The target is a gamma-glutamylcyclotransferase family protein from Verrucomicrobiales, possibly a single domain of it.

Target sequence: MSDERSGLVFVYGTLRKGASNHWRMEAAARRGPARVRGWLYTIDWYPGLVLDPRGDEVVGEVYEVPSKTLAALDEFEGAEFERVRAVVQPEDGKPVEAWVYAFRGGVEGRAPRRPADWLLAEE

Starting binder sequence: QALSASEEKRRELILWGREIIRQAALFLAYVLRQAANGALENDETRQKIQTQMDNQARALAHFAAELEQ

Modelled complex:
Amino acid sequence: MSDERSGLVFVYGTLRKGASNHWRMEAAARRGPARVRGWLYTIDWYPGLVLDPRGDEVVGEVYEVPSKTLAALDEFEGAEFERVRAVVQPEDGKPVEAWVYAFRGGVEGRAPRRPADWLLAEE
Amino acid sequence: QALSASEEKRRELILWGREIIRQAALFLAYVLRQAANGALENDETRQKIQTQMDNQARALAHFAAELEQ
């Protein structure tokens, strides 16, 4: 069951190591911490990311995710998120392309969450 | 050493439990806000709440199972 094709996924919220849904990543191989440019928002009880090269350095992690796990993540993230390709910056390495779940909802009138790290207390 | 690995696992479990509780608190605040606004009759709102209740229960079950190891 471990021989499914895999892809790189950047996670920035509840799927991160130490976060509430991290158990959903049990079949994925963690590559390490990384950052992506964008705006992080608090959406109800979970974060949402809007990718923007002029945005904050949003803190997250890169995983190698088997195709079956990726399909389960698509179902879990649901219609409010779109899985898109983005260039992410690993803490120790060159930029890589990874899938990111970008928030599709409106954020007009909302201030980005600061710090741009879901696991740190909001300022 | 084995003590160092045990200490790291314990710390990870504490942090994981704290994040489950934090998410649950944010979710409860959302539910209370929807109730105060009369929005609990909205089908989309009810479905979103039901989905998150299942997600919370599953997260707690996985956490509880890890505590038993």

Every structure and every effect on binding described here comes from computation, not from experiment.

## Design 1

Problem: Binder Q23, in helix 1, hydrogen-bonds to target S20 and rests against target W45. T51, in helix 2, makes no stable contact. What do Q23I and T51R do?

Solution: Predicted affinity increases, and this design becomes the incumbent. I23 gives up the hydrogen bond but touches both target W45 and W118, while R51 stays off the target. A branched hydrocarbon plausibly suits these aromatic rings, though neither substitution is tested alone.

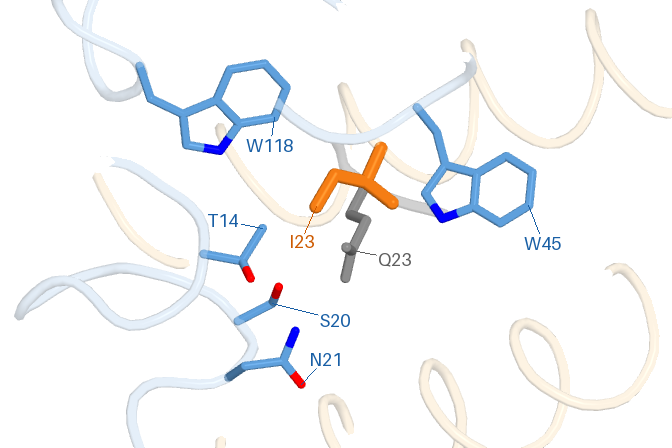
Q23I near target S20, W45 and W118, with the old side chain gray, the new one orange and target residues blue. Each close-up shows one of several predicted models, with close polar atoms joined by dashes; a bond that most other predictions lack is treated as absent in the text.

## Design 2

Problem: In helix 1, binder E12 lies against target K17, and L15 grazes target G18 and L119. How do E12Q and L15I compare with the incumbent?

Solution: Predicted affinity is essentially unchanged, so the incumbent stays. Q12 only skims target K17 and G18, while I15 settles against L119. The small loss and gain may cancel.

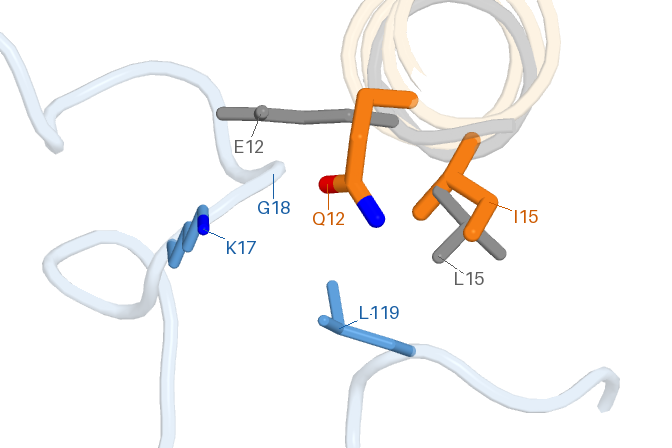
E12Q and L15I beside target K17, G18 and L119.

## Design 3

Problem: Binder E12 meets target K17, and L26 in helix 1 meets target W45. What follows from E12G and L26F?

Solution: Predicted affinity decreases sharply. F26 reaches target W45 and W118, but G12 loses its contact, and binder W16 loses its hydrogen bonds to target G18 and A19. Glycine may loosen the helix, or the larger ring may shift it.

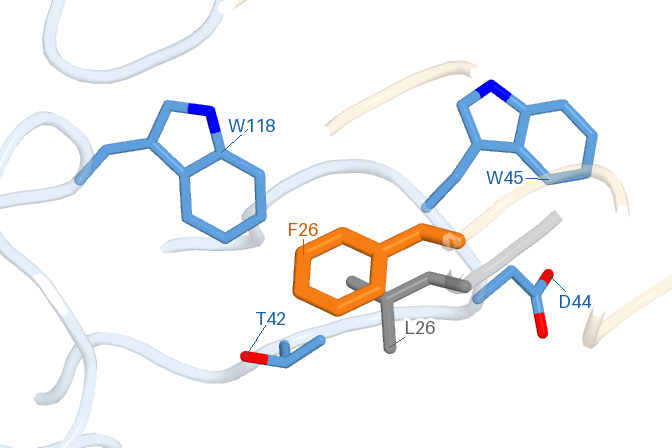
L26F near target W45 and W118.

## Design 4

Problem: Binder R22 hydrogen-bonds to the target W118 backbone, close to the like-charged target R113. K48, in helix 2, forms a salt bridge with target D44, touches W45 and hydrogen-bonds to Y46. Do R22Y and K48L help or hurt?

Solution: The pair is predicted to destabilize the complex. Y22 hydrogen-bonds to target R113 and lies against W118, but L48 retains only W45. Losing lysine's polar bonds probably outweighs any relief of repulsion.

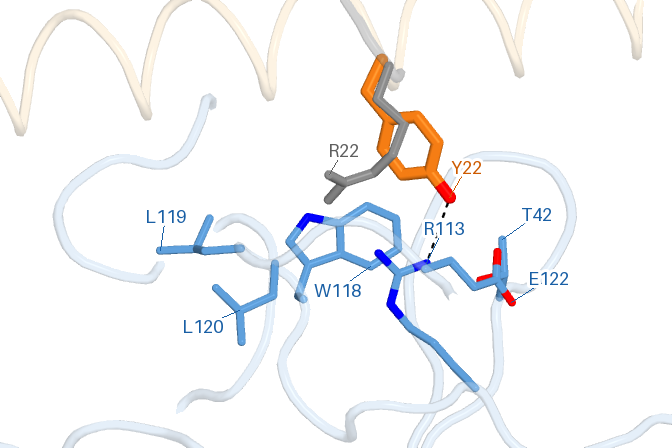
R22Y near target R113 and W118.

## Design 5

Problem: Binder E19, in helix 1, touches target A19 and hydrogen-bonds to target S20 and W118. R58, in helix 2, rests on target W23 near the positive R24. What do E19T and R58V do?

Solution: Predicted affinity decreases. V58 keeps its contact with W23. T19 bonds to the target G18 backbone instead of S20 and W118, suggesting that threonine cannot replace the carboxylate.

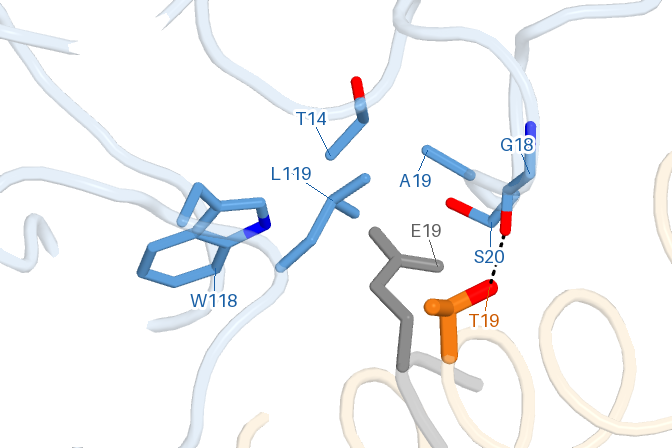
E19T among target G18, A19, S20 and W118.

## Design 6

Problem: Binder L15 lightly brushes target G18 and L119, and R18 has no lasting partner. What is expected of L15F and R18M?

Solution: Little changes in predicted affinity. F15 sits against both target residues and M18 remains free. Binder W16 loses its backbone bond to target G18, perhaps offsetting the added packing.

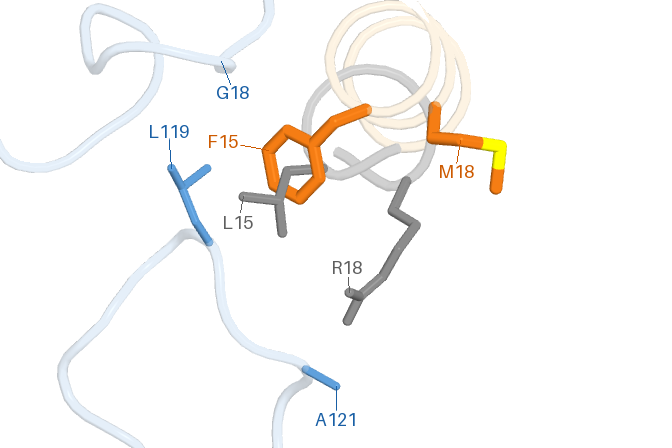
L15F and R18M near target G18 and L119.

## Design 7

Problem: Binder K48 engages target D44, W45 and Y46, while A59 in helix 2 touches target S20. How does the complex respond to K48E and A59G?

Solution: The substitutions are predicted to destabilize it greatly. E48 loses the bonds to D44 and Y46 and sits near the negative target E80, while G59 hardly reaches the target. Charge reversal is the likely culprit, though glycine may also weaken the helix.

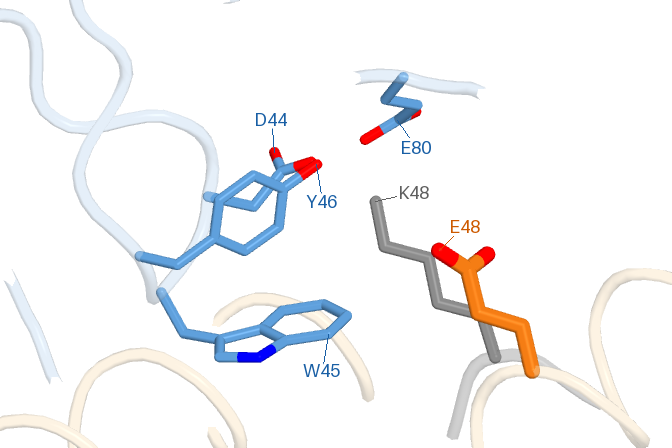
K48E facing target D44, W45, Y46 and E80.

## Design 8

Problem: Binder R22 bonds to the target W118 backbone, and F27 in helix 1 lies against target W45. What happens with R22Y and F27Y?

Solution: Predicted affinity decreases steeply. The binder cannot be placed reliably, so no contacts explain the result. R22Y has now appeared in two unfavorable designs, but never alone.

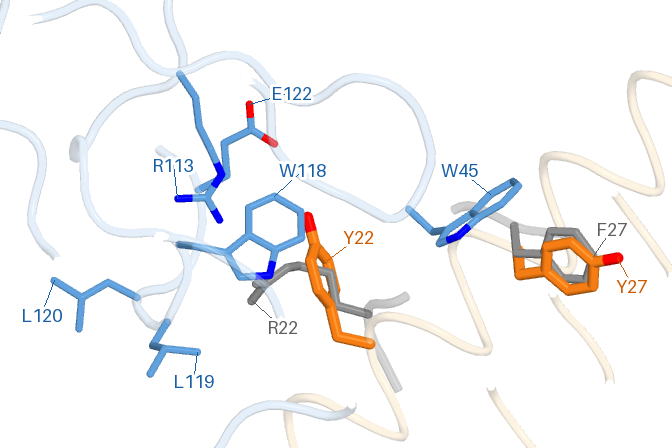
R22Y and F27Y with target W45, R113 and W118.

## Design 9

Problem: In helix 1, binder E8 just reaches target K17, and I20 just reaches target S20. Do E8D and I20Q matter?

Solution: Predicted affinity holds steady, and the incumbent remains. D8 has no persistent contact, and Q20 stays at the fringe of S20. Both positions appear peripheral.

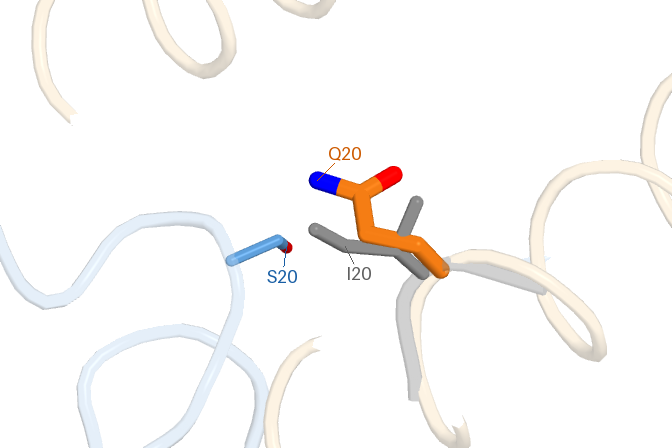
I20Q beside target S20.

## Design 10

Problem: Binder L15 skims target G18 and L119, and A59 touches target S20. What do L15W and A59V bring?

Solution: They are predicted to leave stability about the same, and neither is kept. W15 rests on target G18 and V59 on S20. As with F15, binder W16 loses its backbone bond to G18, so bulk here may merely trade contacts.

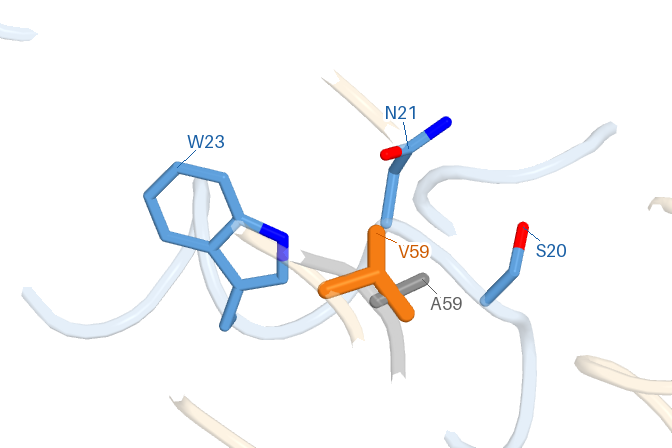
A59V near target S20, N21 and W23.

## Design 11

Problem: Binder L15 sits loosely by target G18 and L119, while Q56 in helix 2 has no regular contact. How do L15S and Q56M fare?

Solution: They are predicted to stabilize the complex, making this the new incumbent. S15 hydrogen-bonds to the target G18 backbone, and M56 stays clear of the target. A small hydroxyl offers a bond that the hydrophobic residues tried here do not make, a plausible explanation, although M56 may contribute.

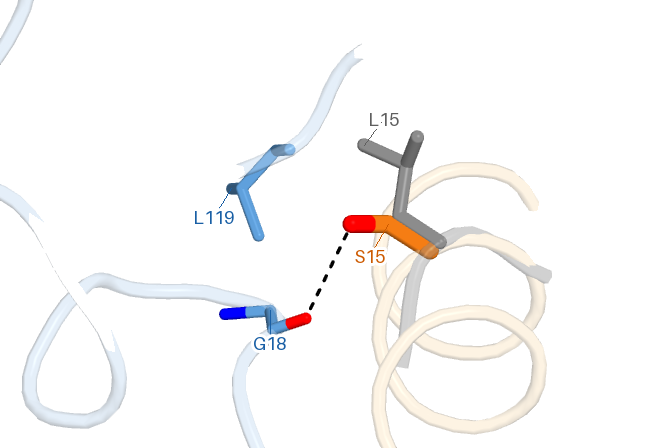
L15S near target G18 and L119.

## Design 12

Problem: Binder F27 contacts target W45, and Y30 in helix 1 contacts target D44 and W45. What is the effect of F27S and Y30F?

Solution: Predicted affinity decreases. F30 preserves both contacts, whereas S27 scarcely reaches W45. The lost aromatic packing at position 27 is the likelier cause.

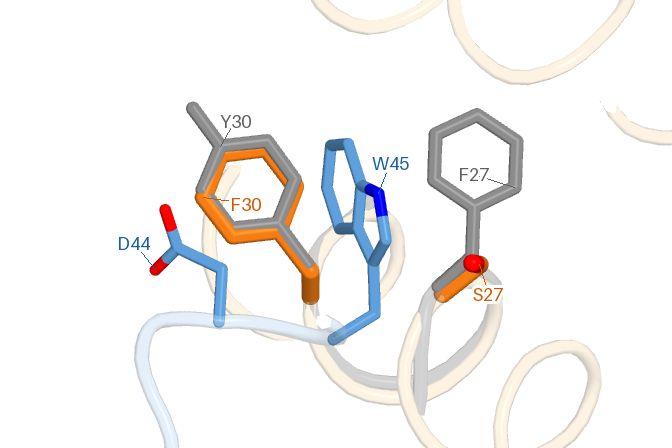
F27S and Y30F beside target D44 and W45.

## Design 13

Problem: Binder I23 touches target W45 and W118, and Y30 touches target D44 and W45. What do I23H and Y30F do?

Solution: A large destabilization is predicted. F30 again keeps its contacts. H23 hydrogen-bonds to target S20 and retains W45 but loses W118, echoing the original glutamine. This site seems to favor hydrophobic packing over that bond.

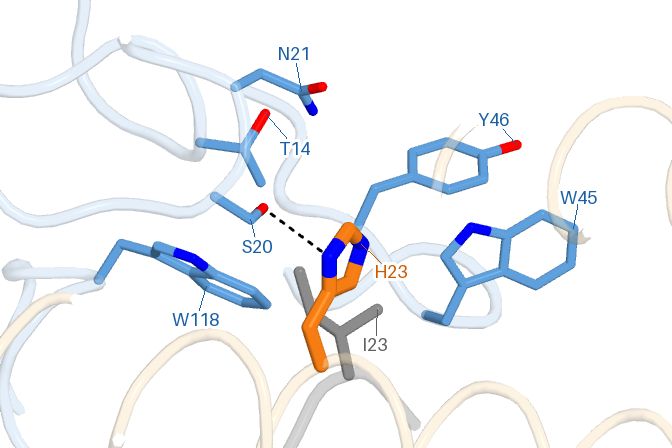
I23H near target S20, W45 and W118.

## Design 14

Problem: Binder E19 hydrogen-bonds to target S20 and W118 and touches target A19 and L119. A59 meets target S20. What results from E19D and A59I?

Solution: No appreciable change in affinity is predicted, so the incumbent stands. D19 loses L119 but keeps the hydrogen bonds, and I59 adds target N21. The carboxylate appears more important than side-chain length.

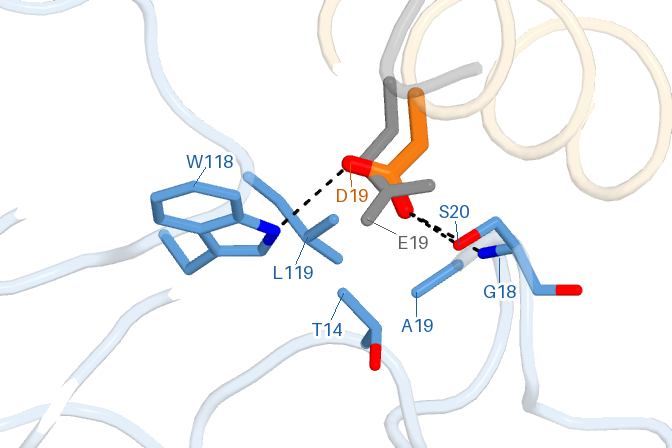
E19D among target A19, S20, W118 and L119.

## Design 15

Problem: Binder I23 and F27 both lie against target W45, with I23 also reaching W118. How do I23M and F27Q perform?

Solution: Predicted affinity decreases greatly. M23 touches target T14 and W118 but leaves W45, which Q27 still contacts. The pair probably covers that tryptophan poorly, so hydrophobicity alone may not suffice at position 23.

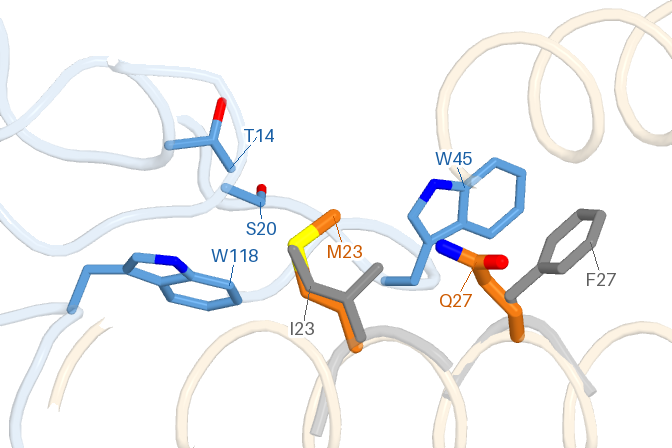
I23M and F27Q near target T14, W45 and W118.

## Design 16

Problem: Binder E19 bonds to target S20 and W118, and Y30 rests against target D44 and W45. What comes of E19I and Y30E?

Solution: These are predicted to destabilize the complex severely, and no dependable bound arrangement emerges. Isoleucine cannot make the carboxylate's hydrogen bonds, and glutamate might repel D44, but both explanations are conjecture.

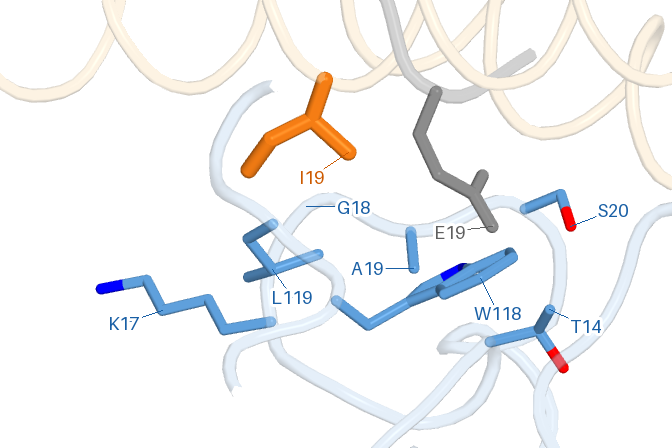
E19I with target A19, S20 and W118.

## Design 17

Problem: Binder Y30 contacts target D44 and W45, while K48 engages target D44, W45 and Y46. What do Y30F and K48R change?

Solution: Predicted affinity stays level, and the incumbent is retained. F30 keeps its contacts, and R48 preserves the salt bridge and the hydrogen bond to Y46. Tyrosine's hydroxyl seems dispensable, which points toward F27S and I23H as the causes of the losses in designs 12 and 13.

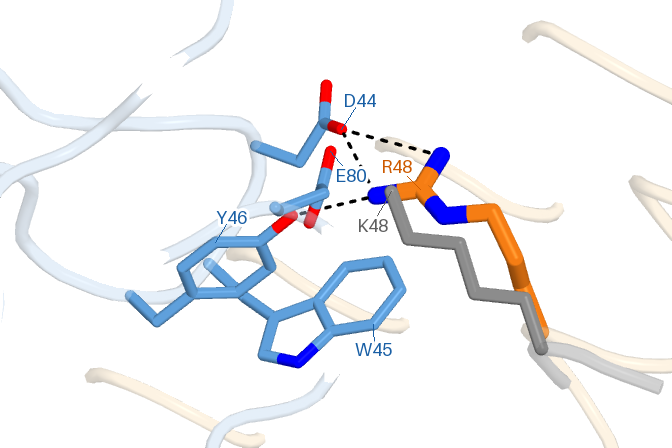
K48R near target D44, W45, Y46 and E80.

## What the predictions favor

Design 11 is best overall, carrying L15S, Q23I, T51R and Q56M. Its modelled interface is confident, and its predicted affinity is far above that of the start.

Final binder sequence: QALSASEEKRRELISWGREIIRIAALFLAYVLRQAANGALENDETRQKIQRQMDNMARALAHFAAELEQ

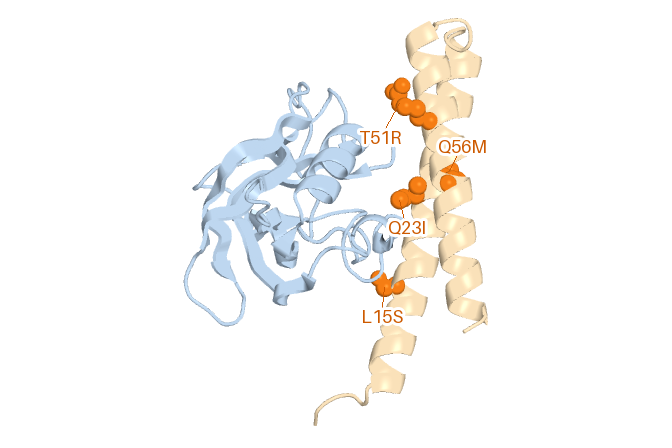
The final complex, with the target pale blue, the binder pale orange and side chains that differ from the start as orange spheres.

The predictions favor a hydrophobic cradle for target W45: isoleucine at binder position 23, also reaching W118, leucine at 26, phenylalanine at 27, and tyrosine or phenylalanine at 30. Beside it, position 48 is best kept positive, as lysine or arginine, for target D44 and Y46.

Along the target loop from G18 to S20, the models favor hydrogen bonding, with serine at binder position 15 and glutamate or aspartate at 19. Binder W16, Q52, N55 and H62 also make contacts but are never varied. Positions 8 and 20 appear tolerant, and 59 accepts valine or isoleucine.

Predicted affinity decreases in designs that remove the charge at 19, neutralize or reverse it at 48, replace I23 or F27, or introduce Y22, F26 or glycine in the helices. Since every design pairs two substitutions, these individual preferences remain inferences.